# Nanobody against a bacterial carbonic anhydrase: reading the interface one replacement at a time

The surface this nanobody covers is a greasy patch with a polar rim. Phenylalanines, a leucine and a proline on the target supply the hydrophobic part, drawn from strands and a loop. Around them lie asparagines, a histidine, a glutamate and several basic residues. The binder reaches this patch mostly with CDR2 and CDR3, with a smaller share from CDR1.

The target is a carbonic anhydrase from the FCB group of bacteria, and the chain used may be only one domain of it. Every structure and every verdict below is computed from predicted models; nothing here has been measured in a lab.

Target sequence: MIQAGTVVQSNVEPYHHFIALTSPNAADEVLFVTCSDARHFPFEPVRLHEGDHPFVVKETALVLKRTRRVAVAKIASNIPLHFARRTPLDAAVLQRLQAEAKASGRLPPAWIDDLP

Starting nanobody: QVQLQESGGGLVQPGGSLTLSCAASGYTSSIVITGWFRQAPGKENEGVAAIRRRDGITTYADSVKGRFTISRDNAKDTVYLRMNSLKPEDTAIYYCASKPKTVDPLDLKYYWGQGTQVTVSS

Predicted starting complex, target first:
């Protein structure tokens, strides 16, 4: 099941992690966010730090400018071949990321409604 | 161009075992992932297992973890799915699929085999 806080990793190099930042909306879509080394995205304000999740071994940016609204079925049907499922985010980490993304001004206004 | 040929399907009783094979031919050096999908009657296509060509790391659907094992023989360009402790809900057409190197993380294009039937019935 794809829900807010779901983490997947691509099985294609460079094996990026992706987060479902929201639960599915009325159209059964989530905000699907790329995670990348923060050094590659110095102006992305929302970050994960060591301890936030086992995959986070260095400061990691949520690349909000590349966020997509993606159908749950498209993500789920590609597990486990294209995507490997990982442990979900802890609730506290998820809530922080959602609040920071909402406050960032980096997401289209229509997508802000998908955030709690 | 990559061609995939599945084999090893059949009829088996609950609790039984089968091993499926997927032999690849053609431009196989482009493949980065090989794995299996299945489709049961009236159900959507479901990913089952995958193995990464470069490092052999495997991934599994939760519904098959601990029962199915994916493995490879790179010298033969062949991937295997060993299925143990089979249940009636494992009944499906099993399709081998391979993914070429891509840059788009949401590229859903796969090369596909023709499928092999697995039936688990008493």
């Amino acid at each position: 099941m794809i829900q807010a806080g779901t983490v997947v990793q691509s099985n294609v190099e460079p094996y990026h992690h992706f987060i479902a930042l929201t639960s599915p909306n009325a159209a059964d879509e989530v905000l699907f966010v790329t995670c990348s080394d923060a050094r590659h995205f110095p102006f992305e304000p929302v970050r994960l730090h060591e301890g936030d999740h086992p995959f986070v071994v260095k400061e990691t940016a949520l690349v909000l400018k590349r966020t997509r609204r993606v159908a749950v079925a498209k993500i789920a049907s590609n597990i486990p071949l294209h995507f490997a499922r990982r442990t979900p985010l802890d609730a506290a980490v998820l809530q922080r990321l959602q609040a920071e993304a909402k406050a960032s001004g980096r997401l289209p206004p229509a997508w802000i409604d998908d955030l709690p | 161009q990559v061609q995939l040929q599945e084999s090893g399907g059949g009829l088996v009783q609950p609790g039984g075992s089968l091993t499926l094979s997927c032999a690849a031919s053609g431009y196989t050096s482009s493949i980065v992932i090989t794995g299996w999908f299945r489709q049961a009657p009236g159900k959507e296509n479901e990913g089952v297992a995958a193995i990464r060509r470069r490092d052999g790391i495997t991934t599994y659907a939760d519904s098959v973890k601990g029962r199915f094992t994916i493995s490879r023989d790179n010298a033969k360009d062949t991937v295997y799915l060993r299925m143990n402790s089979l249940k009636p809900e494992d009944t499906a057409i099993y399709y081998c699929a391979s993914k070429p190197k891509t840059v788009d993380p949401l590229d859903l294009k796969y090369y596909w085999g023709q499928g092999t039937q697995v039936t688990v019935s008493s």

Numbering simply counts along each chain shown, not by an antibody scheme. In the starting model, CDR3 does much of the work: L106 packs on target F32, R68 and F83, L108 on K74 and N78, and D104 forms a salt bridge with R68. In CDR2, A50 packs on L81 and the T59 side chain hydrogen-bonds to the backbone of P80. Each step below is compared with the baseline, meaning the best design so far.

## Step 1: R52→S + R54→K

With both CDR2 replacements in place, the design is predicted to bind far worse, so the baseline stays as it is. Before the change, binder R52 packs on target N11 and Y15, while R54 forms a salt bridge with E13. The variant has no reliably predicted pose, so its new contacts can't be read. Serine is much shorter than arginine and probably can't cover N11 and Y15 as well, whereas lysine at least keeps the positive charge. Still, the pair was tested together, and this step can't assign the blame.

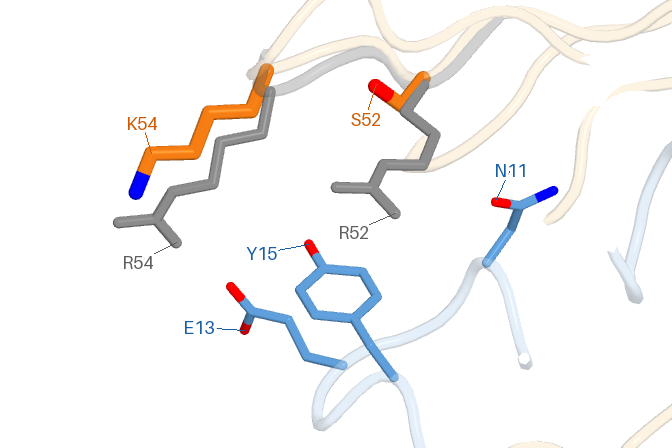
Close-up of R52→S + R54→K laid onto the earlier design's pose, with the old side chains in gray, the new ones in orange and target residues N11, E13 and Y15 in blue. These views use one predicted model apiece and draw its polar contacts as dashes; some don't hold up in repeat predictions, and the text doesn't count them.

## Step 2: T58→A

This CDR2 replacement comes out ahead in the prediction and becomes part of the baseline. The contacts don't explain why: neither the threonine nor the alanine has a steady contact with the target. What can be said is that the threonine's hydroxyl isn't doing visible work at the interface, so nothing obvious is lost with it.

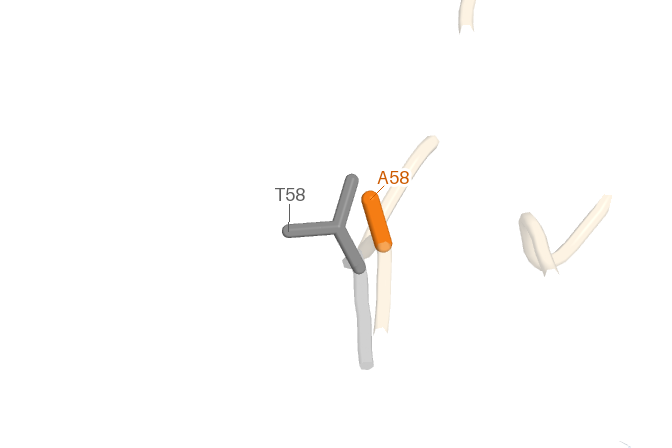
Close-up of T58→A, with no target residue close enough to be drawn.

## Step 3: P105→D + Y110→F

The modelled interface deteriorates badly with these two CDR3 replacements, and neither is kept. P105 packs on target F18, and its backbone hydrogen-bonds to H82. Aspartate keeps both contacts and adds hydrogen bonds to S10 and H82, so on paper it gains. Y110 is where contacts disappear: the tyrosine hydrogen-bonds to N78 and to the backbone of H82 and packs on N78 and L81, while phenylalanine keeps only the L81 packing. The lost hydroxyl is a plausible part of the problem, but the pair alone doesn't show how much.

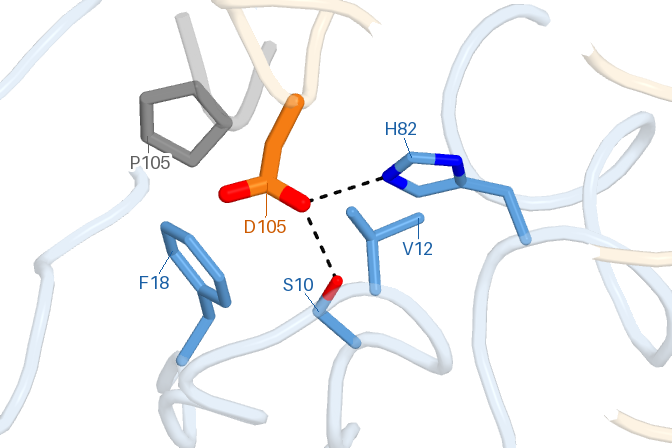
Close-up of P105→D, with target residues S10, V12, F18 and H82.

## Step 4: P105→L

Leucine at the same CDR3 position makes hardly any difference to the prediction, and the baseline keeps its proline. The side chain trades its packing on F18 for packing on P14, while the backbone hydrogen bond to H82 survives. Neighbouring L106 now packs on F18 instead. One hydrophobic side chain has replaced another and F18 remains covered, which probably accounts for the near tie.

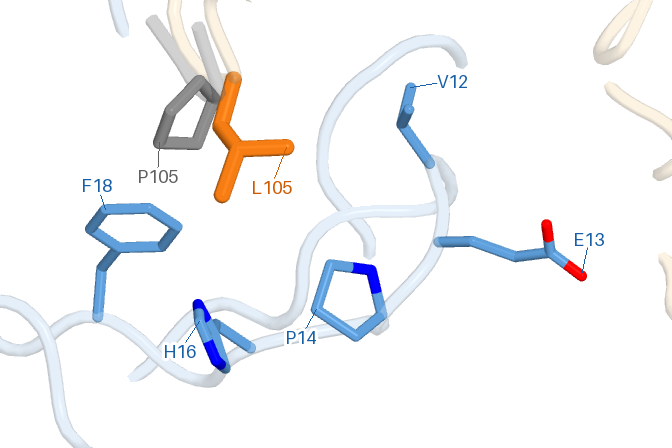
Close-up of P105→L, with target residues V12, E13, P14, H16 and F18.

## Step 5: A50→Y

Tyrosine here is predicted to bind far worse, and alanine remains in the baseline. A50 sits in CDR2, packed on target L81. With tyrosine there is no trustworthy pose to inspect. The likely reason is size: an aromatic ring is far bulkier than a methyl group, and this spot may have no room for it.

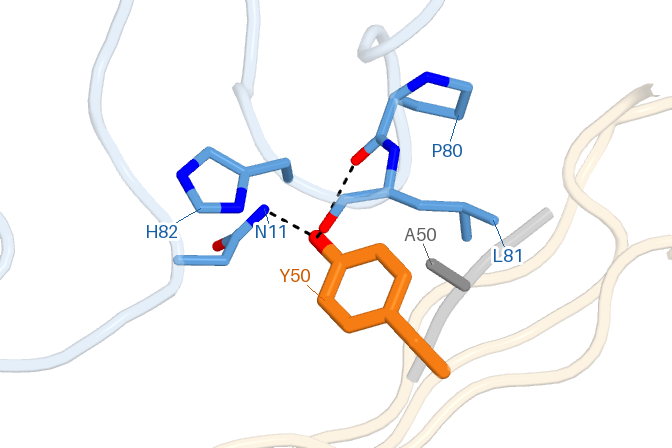
Close-up of A50→Y, with target residues N11, P80, L81 and H82.

## Step 6: Y110→F

Tested alone, this CDR3 replacement falls behind in the prediction, so the tyrosine stays. The two side chains differ only by a hydroxyl. Without it, the hydrogen bonds to N78 and to the backbone of H82 are gone, as is the packing on N78; packing on L81 remains. The ring alone apparently doesn't make up for the lost polar contacts. The drop is smaller than in step 3, which suggests that P105→D added a cost of its own there, despite its extra hydrogen bonds.

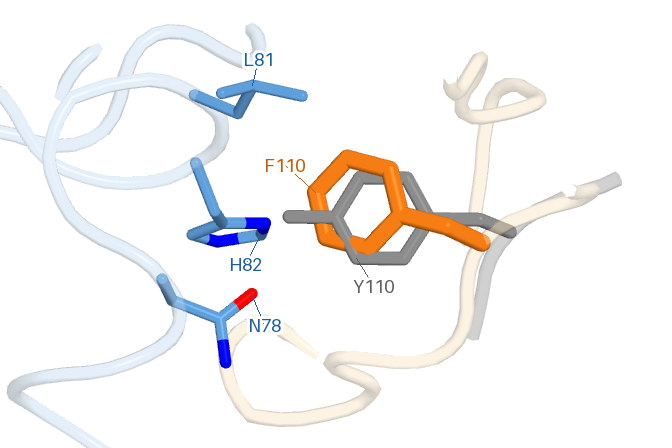
Close-up of Y110→F, with target residues N78, L81 and H82.

## Step 7: K99→M + D107→R

Together these CDR3 replacements leave the design far behind in the prediction, and the baseline is unchanged. K99 packs on target H82, and methionine does the same. D107 only grazes H82, and arginine makes no steady contact at all. The visible losses are next door: L108 no longer packs on K74 or F83, and Y110 loses its hydrogen bond to the backbone of H82. L106 picks up V70 and a backbone hydrogen bond to K74. The loop seems to have shifted, but which replacement moved it is unresolved.

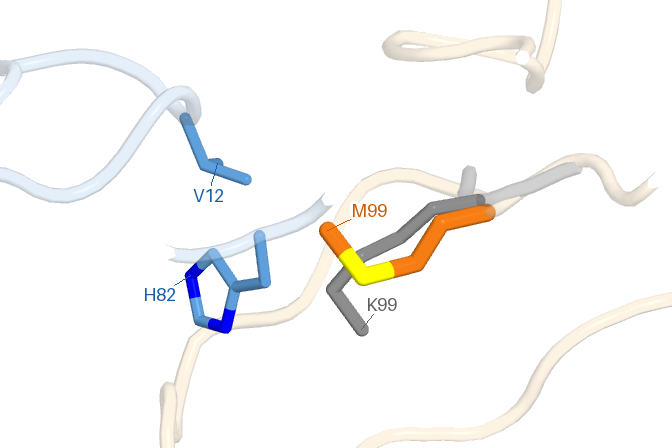
Close-up of K99→M, with target residues V12 and H82.

## Step 8: A50→P

Proline at this CDR2 position also makes the modelled interface much worse, and alanine is kept. The local contacts look fine, since proline packs on P80 as well as L81. The damage shows elsewhere: T59 loses its hydrogen bond to the backbone of P80, L108 its packing on F83, and Y110 its packing on N78. Proline is bulkier than alanine and more rigid, so it may gain its own contact by disturbing its neighbours.

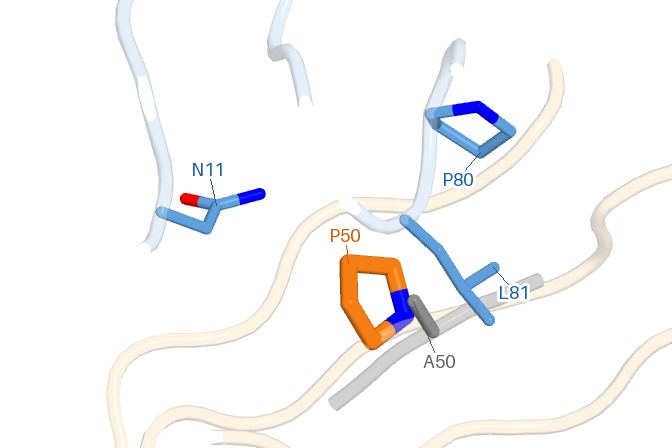
Close-up of A50→P, with target residues N11, P80 and L81.

## Step 9: R52→Q + D107→Q

This pair, one replacement in CDR2 and one in CDR3, is predicted to bind far worse; the baseline holds. R52 packs on N11 and Y15, while D107 has only a marginal contact with H82. No dependable pose comes out for the variant. Glutamine is shorter than arginine and uncharged, so weaker cover over N11 and Y15 is a reasonable suspicion, though D107→Q can't be cleared.

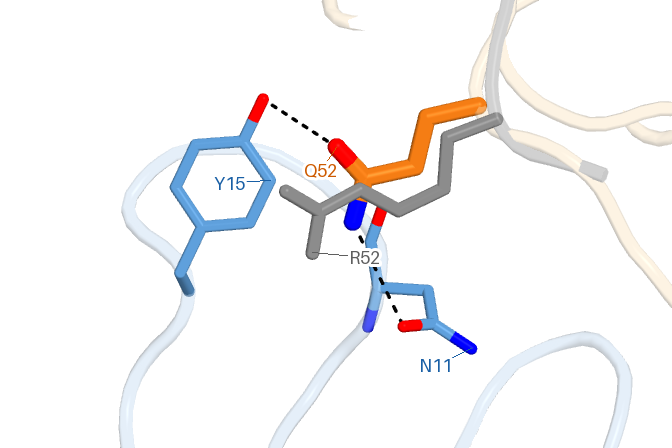
Close-up of R52→Q, with target residues N11 and Y15.

## Step 10: A50→F

Phenylalanine fares no better than the earlier replacements here: it lands far behind the baseline, which keeps A50. Again the small CDR2 alanine packs on L81, and again the variant has no settled pose. Phenylalanine lacks tyrosine's hydroxyl, so polarity is unlikely to be the main trouble. Bulk fits both results.

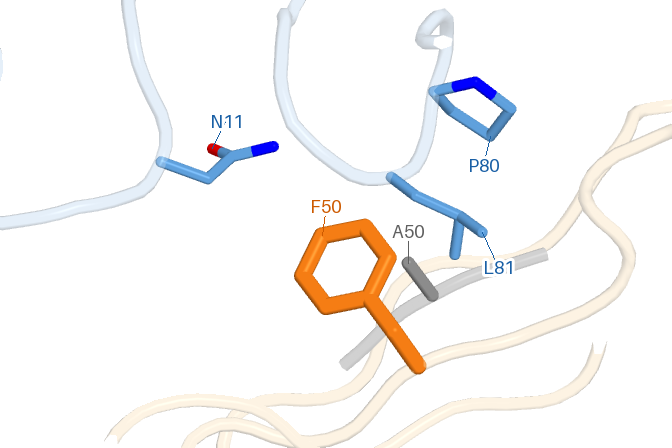
Close-up of A50→F, with target residues N11, P80 and L81.

## Step 11: I33→H + R54→K

Joining a CDR1 and a CDR2 replacement gives a design predicted to bind worse, and neither is carried forward. I33 packs on N11; histidine keeps that, and adds packing on L81 and a hydrogen bond to its backbone. K54 preserves the salt bridge with E13. Yet R52 loses N11 and sits near the like-charged R86, K99 loses H82, and L108 loses F83. The new local contacts probably don't repay those losses, and the two replacements can't be separated.

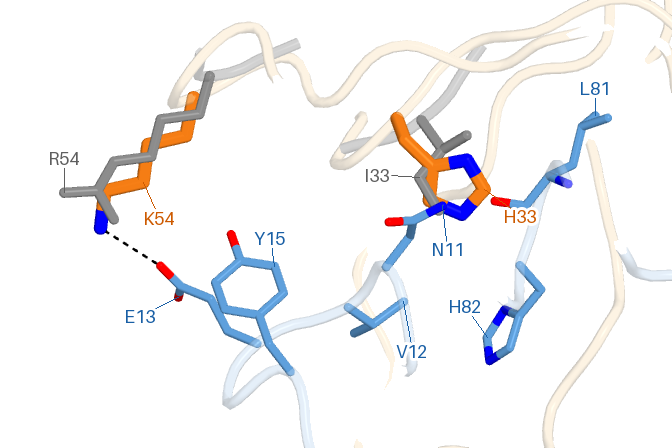
Close-up of I33→H + R54→K, with target residues N11, V12, E13, Y15, L81 and H82.

## Step 12: L108→F

The modelled interface improves with this CDR3 replacement, which joins the baseline. Both side chains pack on the same four target residues: K74, N78, H82 and F83. Phenylalanine offers a larger, aromatic surface to that group, which is the likely benefit. L106 also gains packing on F18.

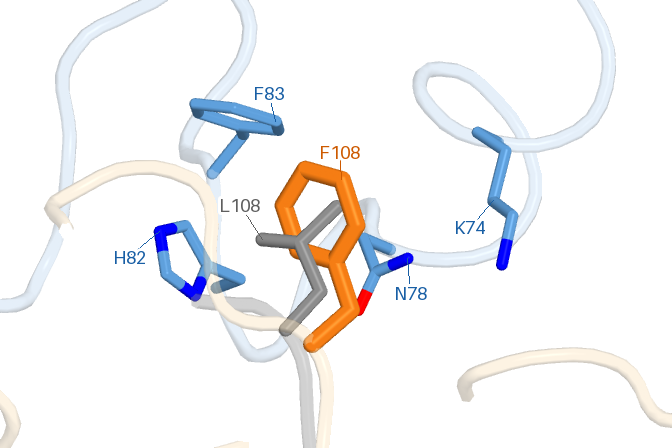
Close-up of L108→F, with target residues K74, N78, H82 and F83.

## Step 13: T102→V

Valine at this CDR3 position scarcely changes the prediction, and the baseline keeps threonine. T102 has no steady target contact, and valine just brushes V12. The two side chains are similar in size, and with so little contact at stake a tie is unsurprising.

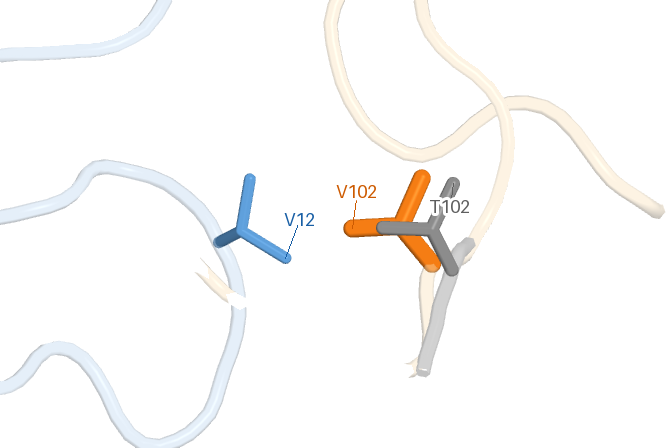
Close-up of T102→V, with target residue V12.

## Step 14: I33→L + K101→P

This CDR1 and CDR3 pair comes out ahead in the prediction, and both replacements enter the baseline. L33 packs on N11 just as I33 did. K101 gives up a salt bridge with E13, and proline makes no steady contact in its place. Elsewhere, A61 now packs on P80 and P105 on F18. Those hydrophobic gains may outweigh the lost charge pair, but which replacement brings them is unknown.

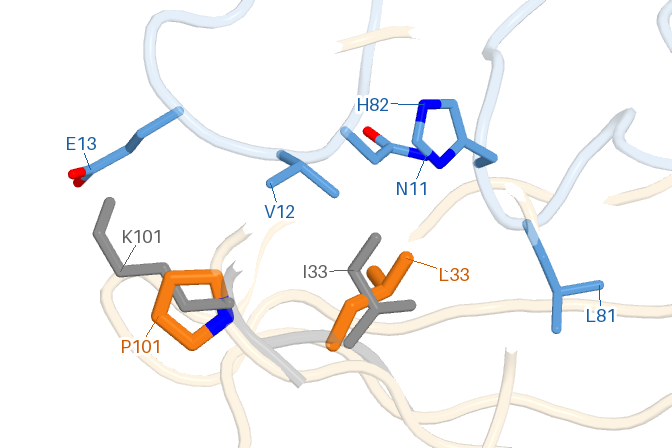
Close-up of I33→L + K101→P, with target residues N11, V12, E13, L81 and H82.

## Step 15: G35→D + T102→V

Here the design is predicted to bind far worse, and the baseline stays put. G35, in CDR1, lies at the edge of contact with L81; T102 merely brushes V12. The variant has no pose worth reading. Since T102→V alone was neutral on a slightly earlier baseline, suspicion falls on G35→D, which places a larger, charged side chain near a hydrophobic leucine.

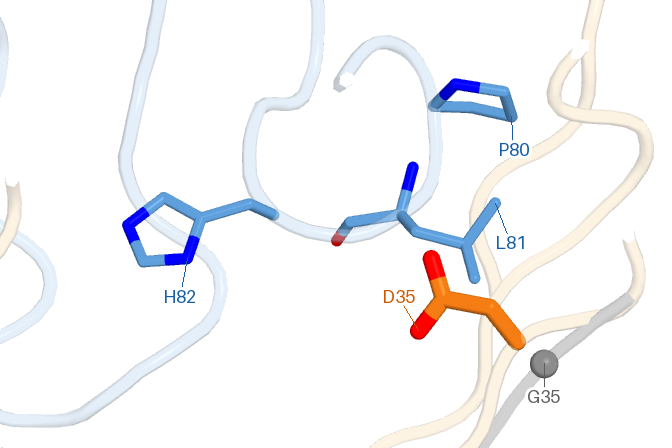
Close-up of G35→D laid onto the earlier design's pose, with target residues P80, L81 and H82.

## Step 16: V103→T

Threonine for valine in CDR3 is a near tie in the prediction, so the baseline is unchanged. Neither side chain has a steady contact with the target, and their sizes are close, so there is little here to win or lose.

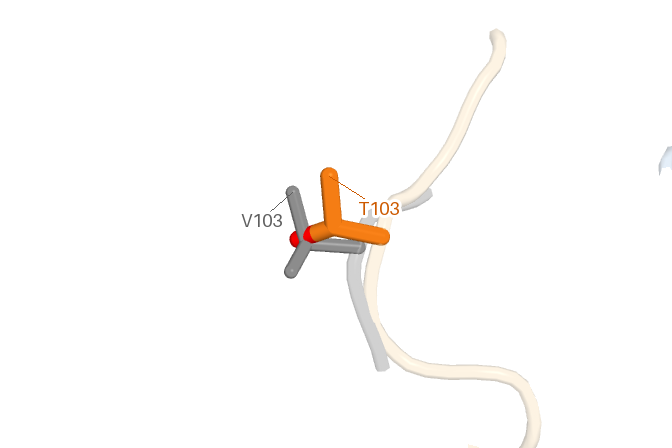
Close-up of V103→T, with no target residue close enough to be drawn.

## Step 17: R54→P

Proline in CDR2 is predicted to bind about as well as arginine, and the baseline keeps R54. The salt bridge with E13 disappears, leaving only a faint contact with Y15. K99 exchanges its packing on H82 for a hydrogen bond to it. The charge pair with E13 seems to contribute little to the prediction.

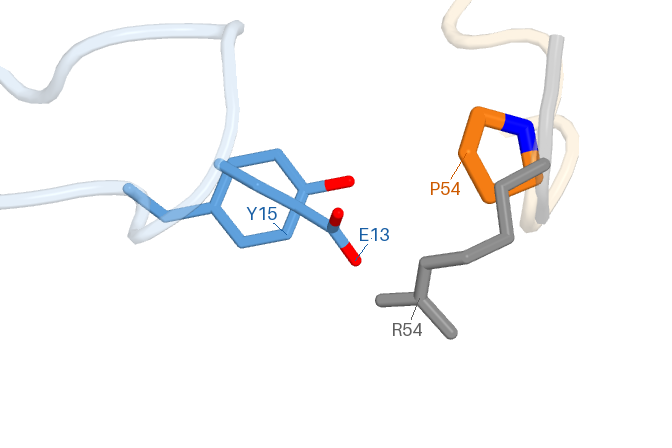
Close-up of R54→P, with target residues E13 and Y15.

## Step 18: R54→N

Asparagine gives much the same prediction as the baseline, which again keeps arginine. It is polar but uncharged, so the salt bridge with E13 is gone, and no steady contact replaces it. This agrees with the proline result: the position tolerates losing its charge.

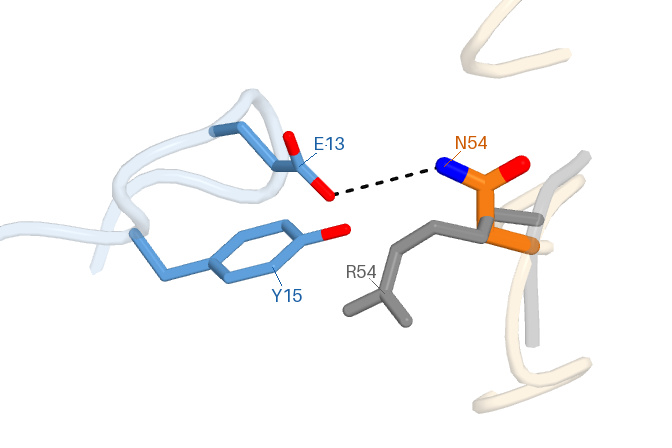
Close-up of R54→N, with target residues E13 and Y15.

## The resulting design

The best design carries T58→A, L108→F, I33→L and K101→P, and is predicted to bind far better than the starting nanobody.

Final nanobody: QVQLQESGGGLVQPGGSLTLSCAASGYTSSIVLTGWFRQAPGKENEGVAAIRRRDGIATYADSVKGRFTISRDNAKDTVYLRMNSLKPEDTAIYYCASKPPTVDPLDFKYYWGQGTQVTVSS

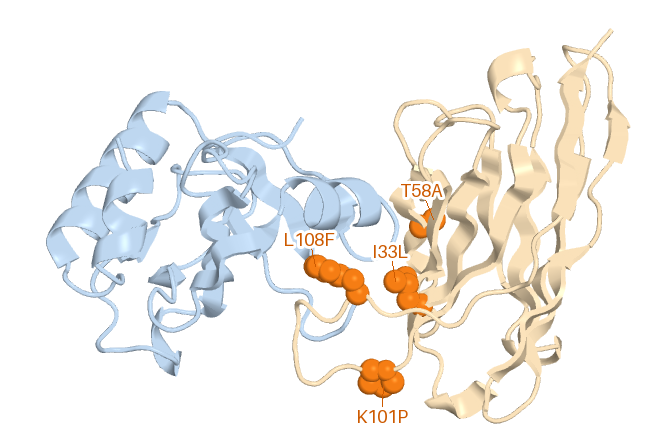
The whole final complex, with the target in pale blue, the binder in pale orange and the side chains that differ from the start as orange spheres.

## What this target wants from a binder

The predictions favor a hydrophobic CDR3 with a few well-placed polar groups. Position 108 should be large and hydrophobic, with phenylalanine ahead of leucine over K74, N78, H82 and F83. Position 110 needs tyrosine, both for its ring on L81 and for its hydroxyl near N78 and H82. Position 105 accepts proline or leucine, while aspartate looks risky, though it was only tried alongside Y110→F. L106 on the phenylalanines and D104 opposite R68 look central in the models but were never varied.

Beside L81, position 50 should stay small: tyrosine, phenylalanine and proline all fall far behind. Glycine at 35 is also best left alone, with the caveat that aspartate was tested in a pair. Keeping R52 over N11 and Y15 is prudent, as both shorter replacements came in pairs that did far worse. The same caution covers D107. At 33, a hydrophobic side chain on N11 suits the better designs, although its share of the credit is unsettled.

Positions 54, 102 and 103 have more freedom. A salt bridge to E13 is not worth chasing for its own sake: designs that lose one at 54 hold level, and the pair that loses one at 101 moves ahead. Throughout, a new contact counts for little if it costs the neighbours theirs.